Scientist: The nanobody covers a patch of helices and a connecting loop, where charged side chains surround a few hydrophobic ones. The target is the S23 ribosomal protein from Mesotoga.

Target sequence: MSFGFKNLEVWKVSKSFAKDVYELTSSFTSDEKFGLVAQLRRAAISVMSNIAEGAGRKHKKEFDHFLYLARGSLNEALAQLEISFEFGYLNRDQLDLIEKKAESINRMLWKLSKSLEKSEDR

Starting nanobody: QGQLVESGGGLVQPGGSLRLSCADAGDTFSGSVLAWYRQAPGKERELVARILTPSLISYADFVKGRFTISRDNAKSTLYLQMNSLKPEDTAMYYCARSPPGERDVIYWGQGTRVTVSA

In silico complex, binder last:
Amino acid sequence: MSFGFKNLEVWKVSKSFAKDVYELTSSFTSDEKFGLVAQLRRAAISVMSNIAEGAGRKHKKEFDHFLYLARGSLNEALAQLEISFEFGYLNRDQLDLIEKKAESINRMLWKLSKSLEKSEDR
Amino acid sequence: QGQLVESGGGLVQPGGSLRLSCADAGDTFSGSVLAWYRQAPGKERELVARILTPSLISYADFVKGRFTISRDNAKSTLYLQMNSLKPEDTAMYYCARSPPGERDVIYWGQGTRVTVSA
Repeated sequence: MSFGFKNLEVWKVSKSFAKDVYELTSSFTSDEKFGLVAQLRRAAISVMSNIAEGAGRKHKKEFDHFLYLARGSLNEALAQLEISFEFGYLNRDQLDLIEKKAESINRMLWKLSKSLEKSEDR
Repeated sequence: QGQLVESGGGLVQPGGSLRLSCADAGDTFSGSVLAWYRQAPGKERELVARILTPSLISYADFVKGRFTISRDNAKSTLYLQMNSLKPEDTAMYYCARSPPGERDVIYWGQGTRVTVSA
């Protein structure tokens, strides 16, 4: 059901991740407002959005597909965070902190996806 | 500008607790990543914990839930609550500040000594 996604720990952490990305990118230079900032924020929001959409689907295969899409969005956000560091918009400590949270989300997505596969085997 | 001044170190028995504080007079405290590092004699300085916000905290693996990092931006103070201390925690503990937008800049305190012995 549509409210069920709010109980998923991975969704809660992905929401927190999106908020952190907004906070981190608020200090980027204004010439990136419509470029890197917009893209990174969109990717971060897509992580939590894909989890929520998948949780509303009737079939576990559909849910798993959206978890895979969420992982794709997470990878996109990570790549954009890396280039933000290379451009000097983030320092190493900021990057290390946000990457550790992203890694936690990735592990949760994997565990949830694996749990859906076991259910399908039945 | 501003200097990082650590306090709260001392001698404690195994299993004991200490609370380290780091005061910062600088004006970039709120936006900076703050950290505790430690250095035992003859060893390299190693990260203990980092904090930007209550939702963005990282601990070294050896901490295993024994230490808690926190910050009070209104008082420009960083804390490390150290519980269940072990002899291997004996080290000089340093406060560090990493300002936003400064890729490789870290400001260090002078350190406070923690000794854990029977």

Colleague: Every structure here is a computed model of the two proteins together, and every outcome is a prediction, not a measurement. Numbering runs sequentially along each chain, without an antibody scheme. Each trial modifies the best design so far, the incumbent, and is judged against it.

Scientist: Does S58L, in the binder's CDR2, weaken or strengthen binding?

Colleague: It greatly weakens predicted binding. S58 hydrogen-bonds to target K100, and with leucine the model finds no reliable arrangement of the complex. Leucine's side chain cannot accept that bond and is probably a poor neighbour for the lysine's charged tip.

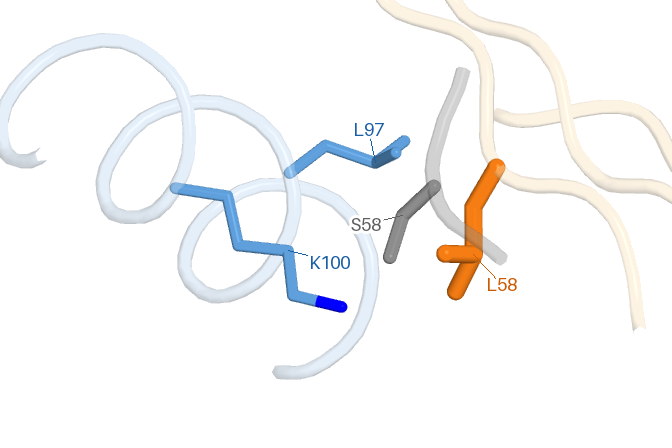
S58L beside target L97 and K100, with the old side chain gray, the new one orange and target residues blue. Throughout, dashed lines are the polar contacts of just the one model drawn; only those that persist from model to model count as bonds in the text.

Scientist: Is R50Y/G101N better, worse or the same as the incumbent?

Colleague: Worse, the prediction says. R50 in CDR2 forms salt bridges with target D93 and D96, while G101 in CDR3 only grazes target G88 and Q94. Losing the positive charge may matter, but the variant's placement is uncertain and either replacement could be responsible.

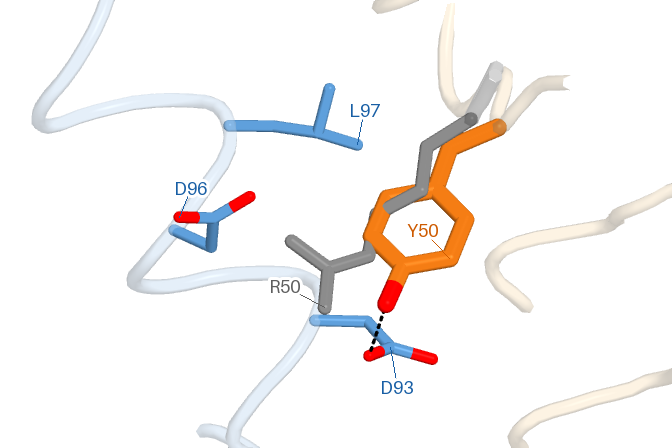
R50Y with target D93, D96 and L97.

Scientist: Is complex formation favoured or disfavoured by R50Y/S58E?

Colleague: Strongly disfavoured in the model. The binder again gives up the R50 salt bridges, along with the serine that bonds to target K100. Glutamate could in principle pair with that lysine, but no trustworthy structure emerges to show whether it does.

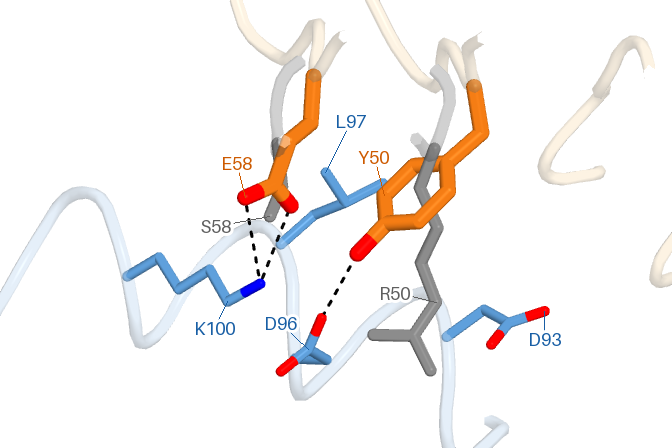
R50Y/S58E near target D93, D96, L97 and K100.

Scientist: Would you call V33N/G101T a stronger or weaker binder?

Colleague: Much weaker, as predicted. V33 in CDR1 rests against target D93, Q94 and L97, and the variant has no dependable docking position. A polar amide may suit that leucine poorly, although threonine could also restrict CDR3 where glycine allows it to bend.

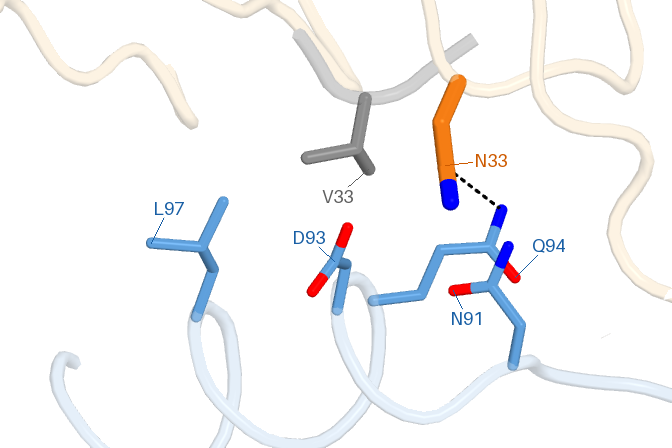
V33N among target N91, D93, Q94 and L97.

Scientist: Does V33Y alone weaken or strengthen binding?

Colleague: It weakens computed binding sharply. With tyrosine, the binder no longer settles convincingly on the target. My inference is that the ring is too large for the space valine fills beside target D93, Q94 and L97.

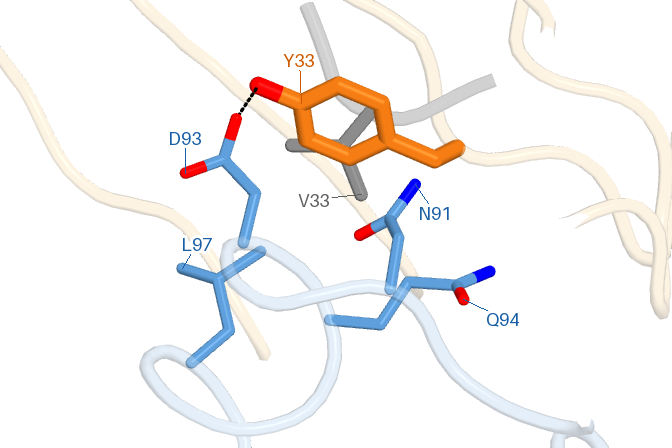
V33Y with target N91, D93, Q94 and L97.

Scientist: And is V33W better, worse or the same?

Colleague: Far worse in the prediction, again without a credible complex. Tryptophan is largely hydrophobic, so that property alone seems insufficient. Together, the replacements at this position suggest a need for something both compact and nonpolar.

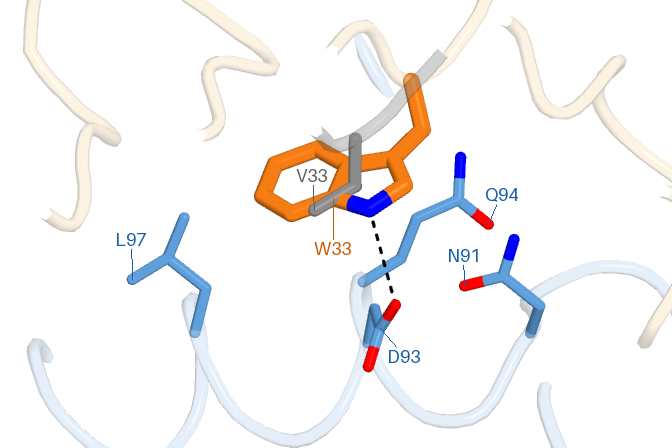
V33W beside target N91, D93, Q94 and L97.

Scientist: Does S98H, in CDR3, favour or disfavour the complex?

Colleague: Neither; predicted formation is about the same. Histidine keeps serine's backbone hydrogen bond to target N91 and its bond and packing with D93, while the side-chain bond to N91 becomes a packing contact. That looks like an even exchange, and the starting design remains the incumbent.

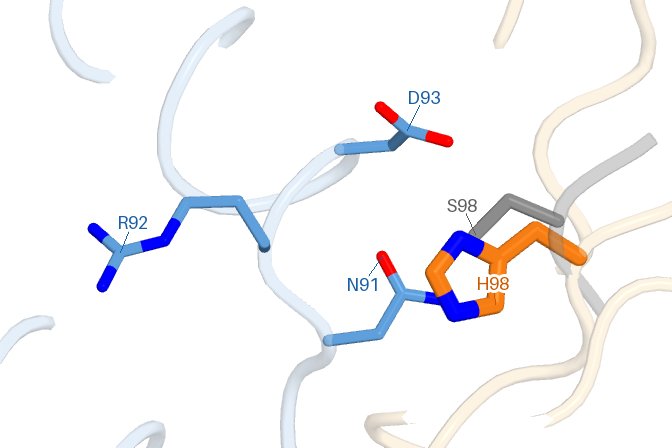
S98H with target N91, R92 and D93.

Scientist: Would L52F/P99N make a stronger or weaker binder?

Colleague: Stronger, by prediction, so both replacements carry forward. In CDR2, L52 only brushes target L24 and L97, whereas F52 lies against E23 and L24. In CDR3, N99 keeps proline's backbone hydrogen bond to target N91. The larger ring plausibly covers the helix surface better, but this trial cannot separate that from the effect of removing a proline.

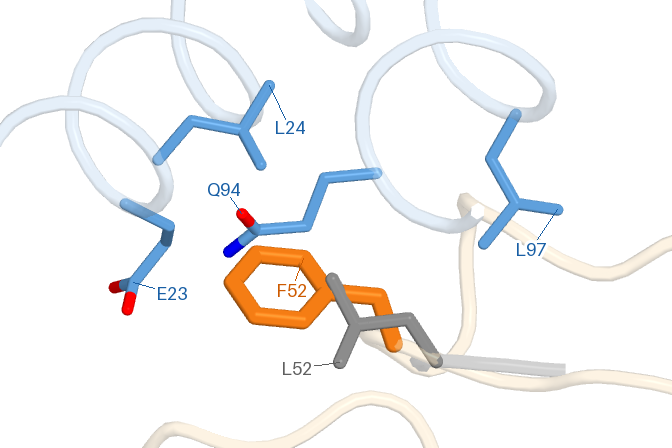
L52F near target E23, L24, Q94 and L97.

Scientist: Does S98L/R103L weaken or strengthen binding from there?

Colleague: It greatly weakens modelled binding. In the incumbent's CDR3, S98 hydrogen-bonds to target N91 and D93. Binder R103 leans on target F85, forms a salt bridge with E86 and bonds backbone to backbone with R92, despite their like charges. Leucines cannot supply those polar side-chain interactions, which may explain why the variant cannot be placed reliably.

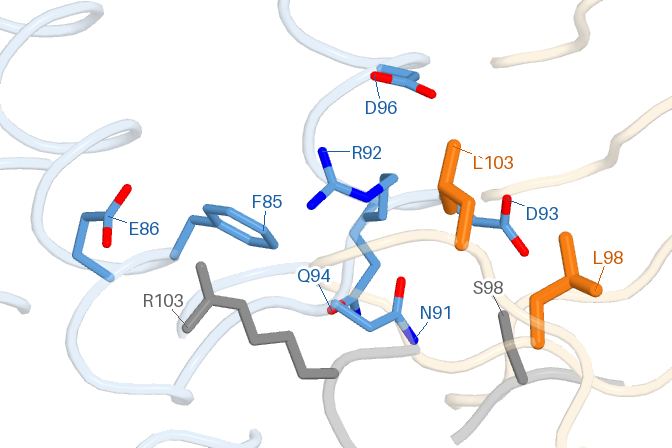
S98L/R103L laid onto the earlier design's pose, with target F85, E86, N91, R92 and D93.

Scientist: Is N99H/D104Y, also in CDR3, better, worse or the same?

Colleague: Worse, as computed. H99 retains the backbone bond to target N91, but binder position 104 trades a salt bridge with target R92 for packing against F85. Other CDR3 contacts appear, while CDR2 loses hydrogen bonds to target D20 and S16 and packing against K101. The new packing apparently fails to repay those losses, though neither replacement is tested alone.

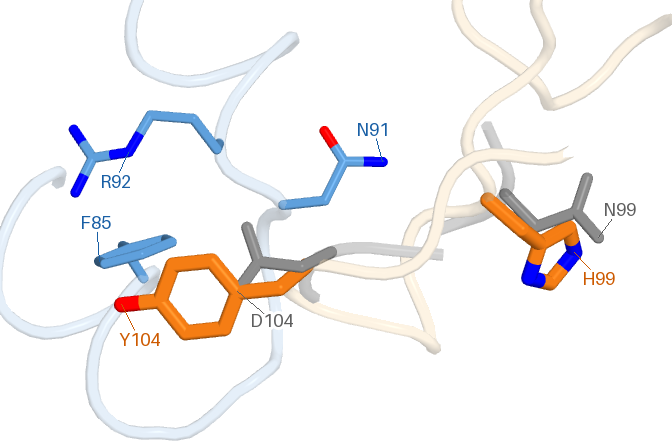
N99H/D104Y with target F85, N91 and R92.

Scientist: Is complex formation favoured or disfavoured by G101R?

Colleague: Disfavoured in the prediction. Glycine lightly touches target G88 and Y89, and arginine finds no lasting partner. Binder S98 also loses its backbone bond to target N91, and binder P100 its contact with target S27. In this incumbent, the long side chain may unsettle CDR3.

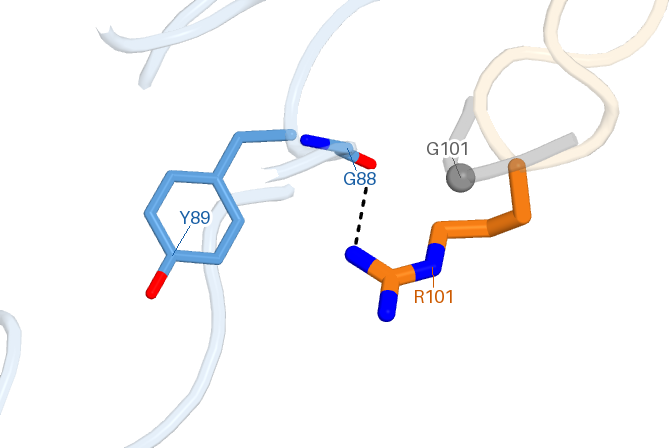
G101R beside target G88 and Y89.

Scientist: With S55Y in CDR2, would the binder be stronger or weaker?

Colleague: Weaker, according to the model. The serine hydroxyl hydrogen-bonds to target S16 and D20. Tyrosine loses both, keeping only the backbone bond to target K101. It also has a hydroxyl, but presumably holds it too far out to serve the same partners.

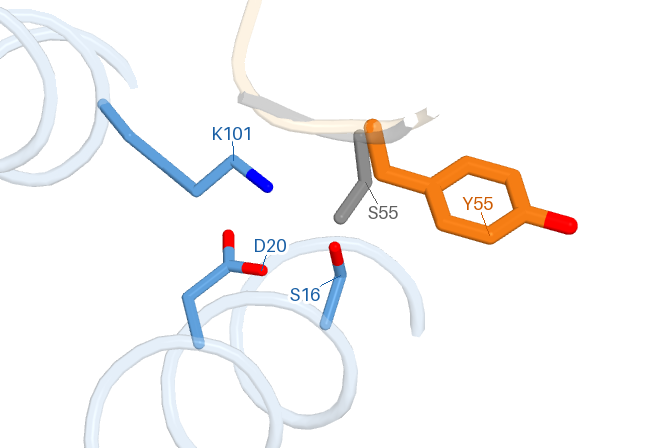
S55Y with target S16, D20 and K101.

Scientist: Does R103G weaken or strengthen binding?

Colleague: Neither; predicted binding is about steady, and the incumbent stays. Glycine gives up arginine's contacts with target F85, E86 and R92 and merely skims N91. Other CDR3 contacts go too, including the salt bridge from binder D104, while binder G31 gains a backbone bond to target Q94. The contacts don't explain why so much loss costs so little.

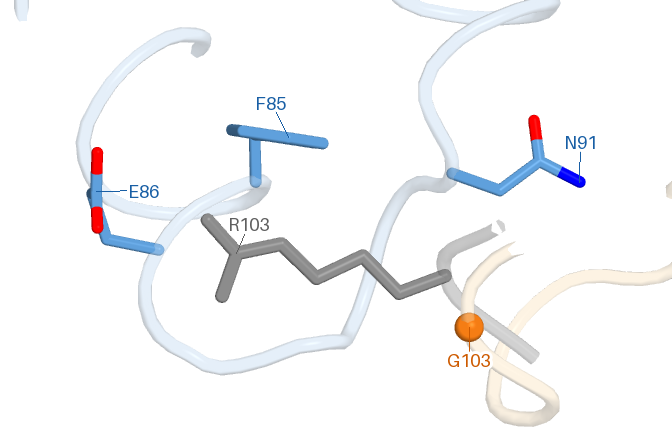
R103G near target F85, E86 and N91.

Scientist: Is F52L/S98H better, worse or the same as the incumbent?

Colleague: Predicted to be worse. Leucine still meets target L24 but loses E23, and histidine again swaps a hydrogen bond to target N91 for packing. Contacts with target D20, S27 and R92 also disappear. Since S98H alone is neutral in the starting design, I suspect the missing phenylalanine, although the background differs here.

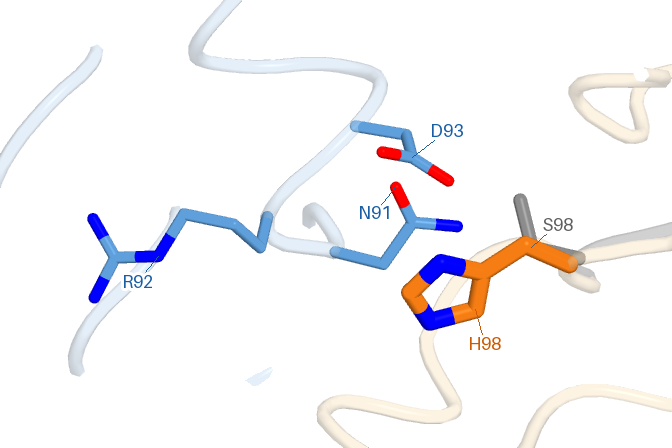
S98H beside target N91, R92 and D93.

Scientist: Does T53N, in CDR2, favour or disfavour the complex?

Colleague: It favours the modelled complex and joins the incumbent. Threonine hydrogen-bonds to target D20 and simply rests against E23, whereas asparagine bonds to both. Its amide reaches farther and can donate two hydrogen bonds, which seems well suited to two acids one helical turn apart.

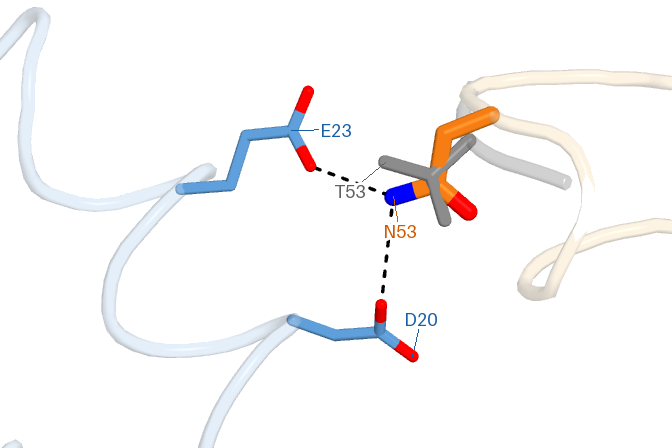
T53N with target D20 and E23.

Scientist: Would you call R50L/R103T stronger or weaker?

Colleague: Neither; expected binding is comparable, so it isn't kept. L50 loses the salt bridges to target D93 and D96 but still sits against D93 and L97. T103 exchanges arginine's contacts for a faint touch on target G88 and L90, and binder S58 gains a bond to target K100. Charge at position 50 thus appears dispensable here, so tyrosine's shape, or its accompanying replacements, may explain the earlier setbacks.

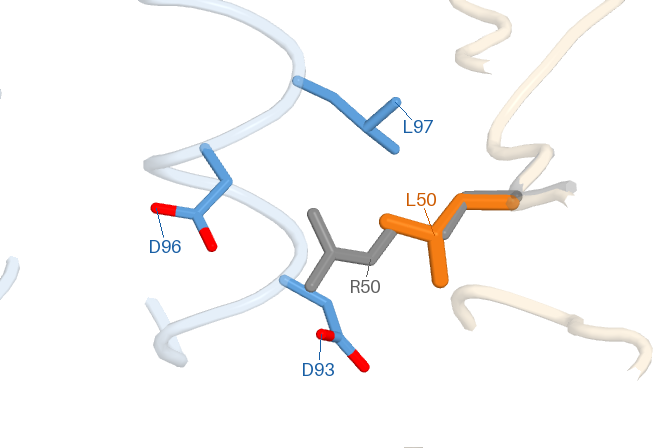
R50L near target D93, D96 and L97.

Scientist: Does V105T, in CDR3, weaken or strengthen binding?

Colleague: It strengthens predicted binding and is carried forward. Neither residue makes a persistent contact with the target, so the contacts offer no explanation. Threonine is similar in shape to valine but more polar, and an effect on the loop itself is only a guess.

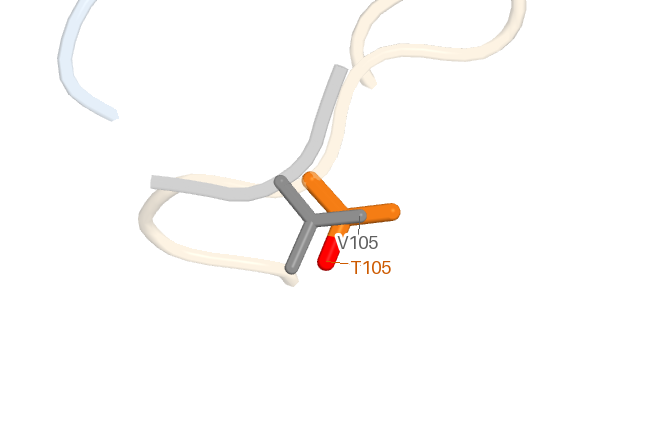
V105T, with no target residue close enough to be drawn.

Scientist: Is S58D/G101R better, worse or the same?

Colleague: Better in the prediction, making it the incumbent. At this stage S58 scarcely reaches target L97 and K100, whereas D58 presses against K100 and forms a salt bridge. R101 lies against target Y89, which glycine only grazes, and binder R50 loses its packing on target D93. The new charge pair is a plausible reason, since G101R alone does worse in an earlier incumbent. But arginine now has a partner, so neither replacement can take sole credit.

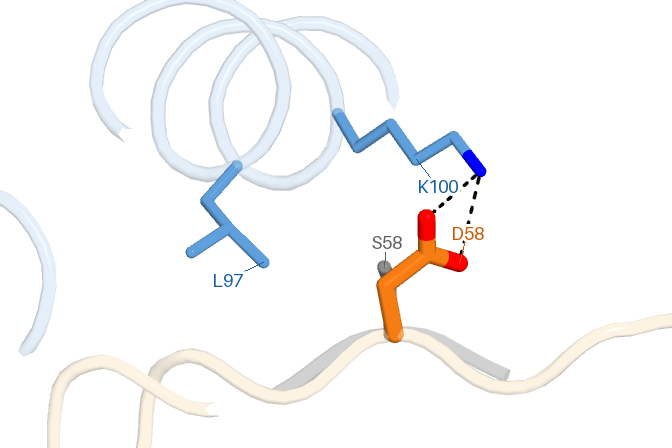
S58D with target L97 and K100.

Scientist: Which design is best overall?

Colleague: The one carrying L52F/T53N/S58D/P99N/G101R/V105T. It is predicted to bind far better than the start, and its interface is modelled with confidence.

Final nanobody: QGQLVESGGGLVQPGGSLRLSCADAGDTFSGSVLAWYRQAPGKERELVARIFNPSLIDYADFVKGRFTISRDNAKSTLYLQMNSLKPEDTAMYYCARSNPRERDTIYWGQGTRVTVSA

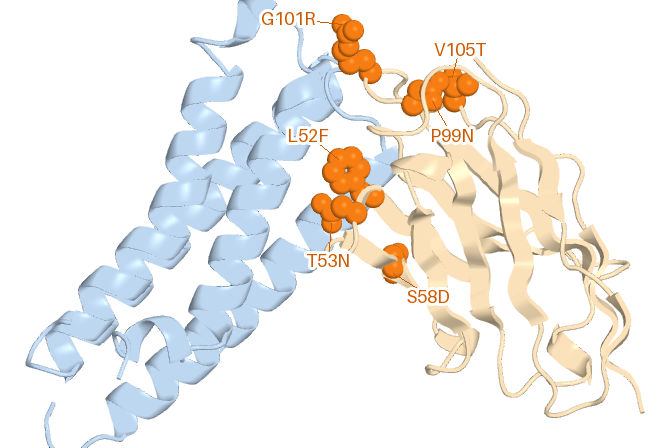
The whole final complex, with the target pale blue, the binder pale orange and side chains that differ from the start as orange spheres.

Scientist: So what does this target want from a binder?

Colleague: The predictions favour close nonpolar packing surrounded by well-matched polar groups. Binder V33 and L56 cover target L97, and the aromatic F52 covers target E23 and L24. Short hydrogen-bonding side chains suit binder positions 53 and 55, facing target S16, D20 and E23. Aspartate at binder position 58 complements target K100, though glutamate, tried only alongside R50Y, shows no such benefit.

In CDR3, they favour a hydrogen-bonding residue at 98 for target N91 and D93, and probably an acid at 104 for target R92. Threonine at binder position 105 helps without steady contact. The binder's arginines at 50 and 103 form salt bridges yet tolerate some replacements, while the value of arginine at 101 remains uncertain.

The predictions argue against large rings at binder positions 33 and 55 and leucine at 58. From paired replacements only, they also discourage asparagine at 33, tyrosine at 50 or 104, and leucines at 98 and 103 together.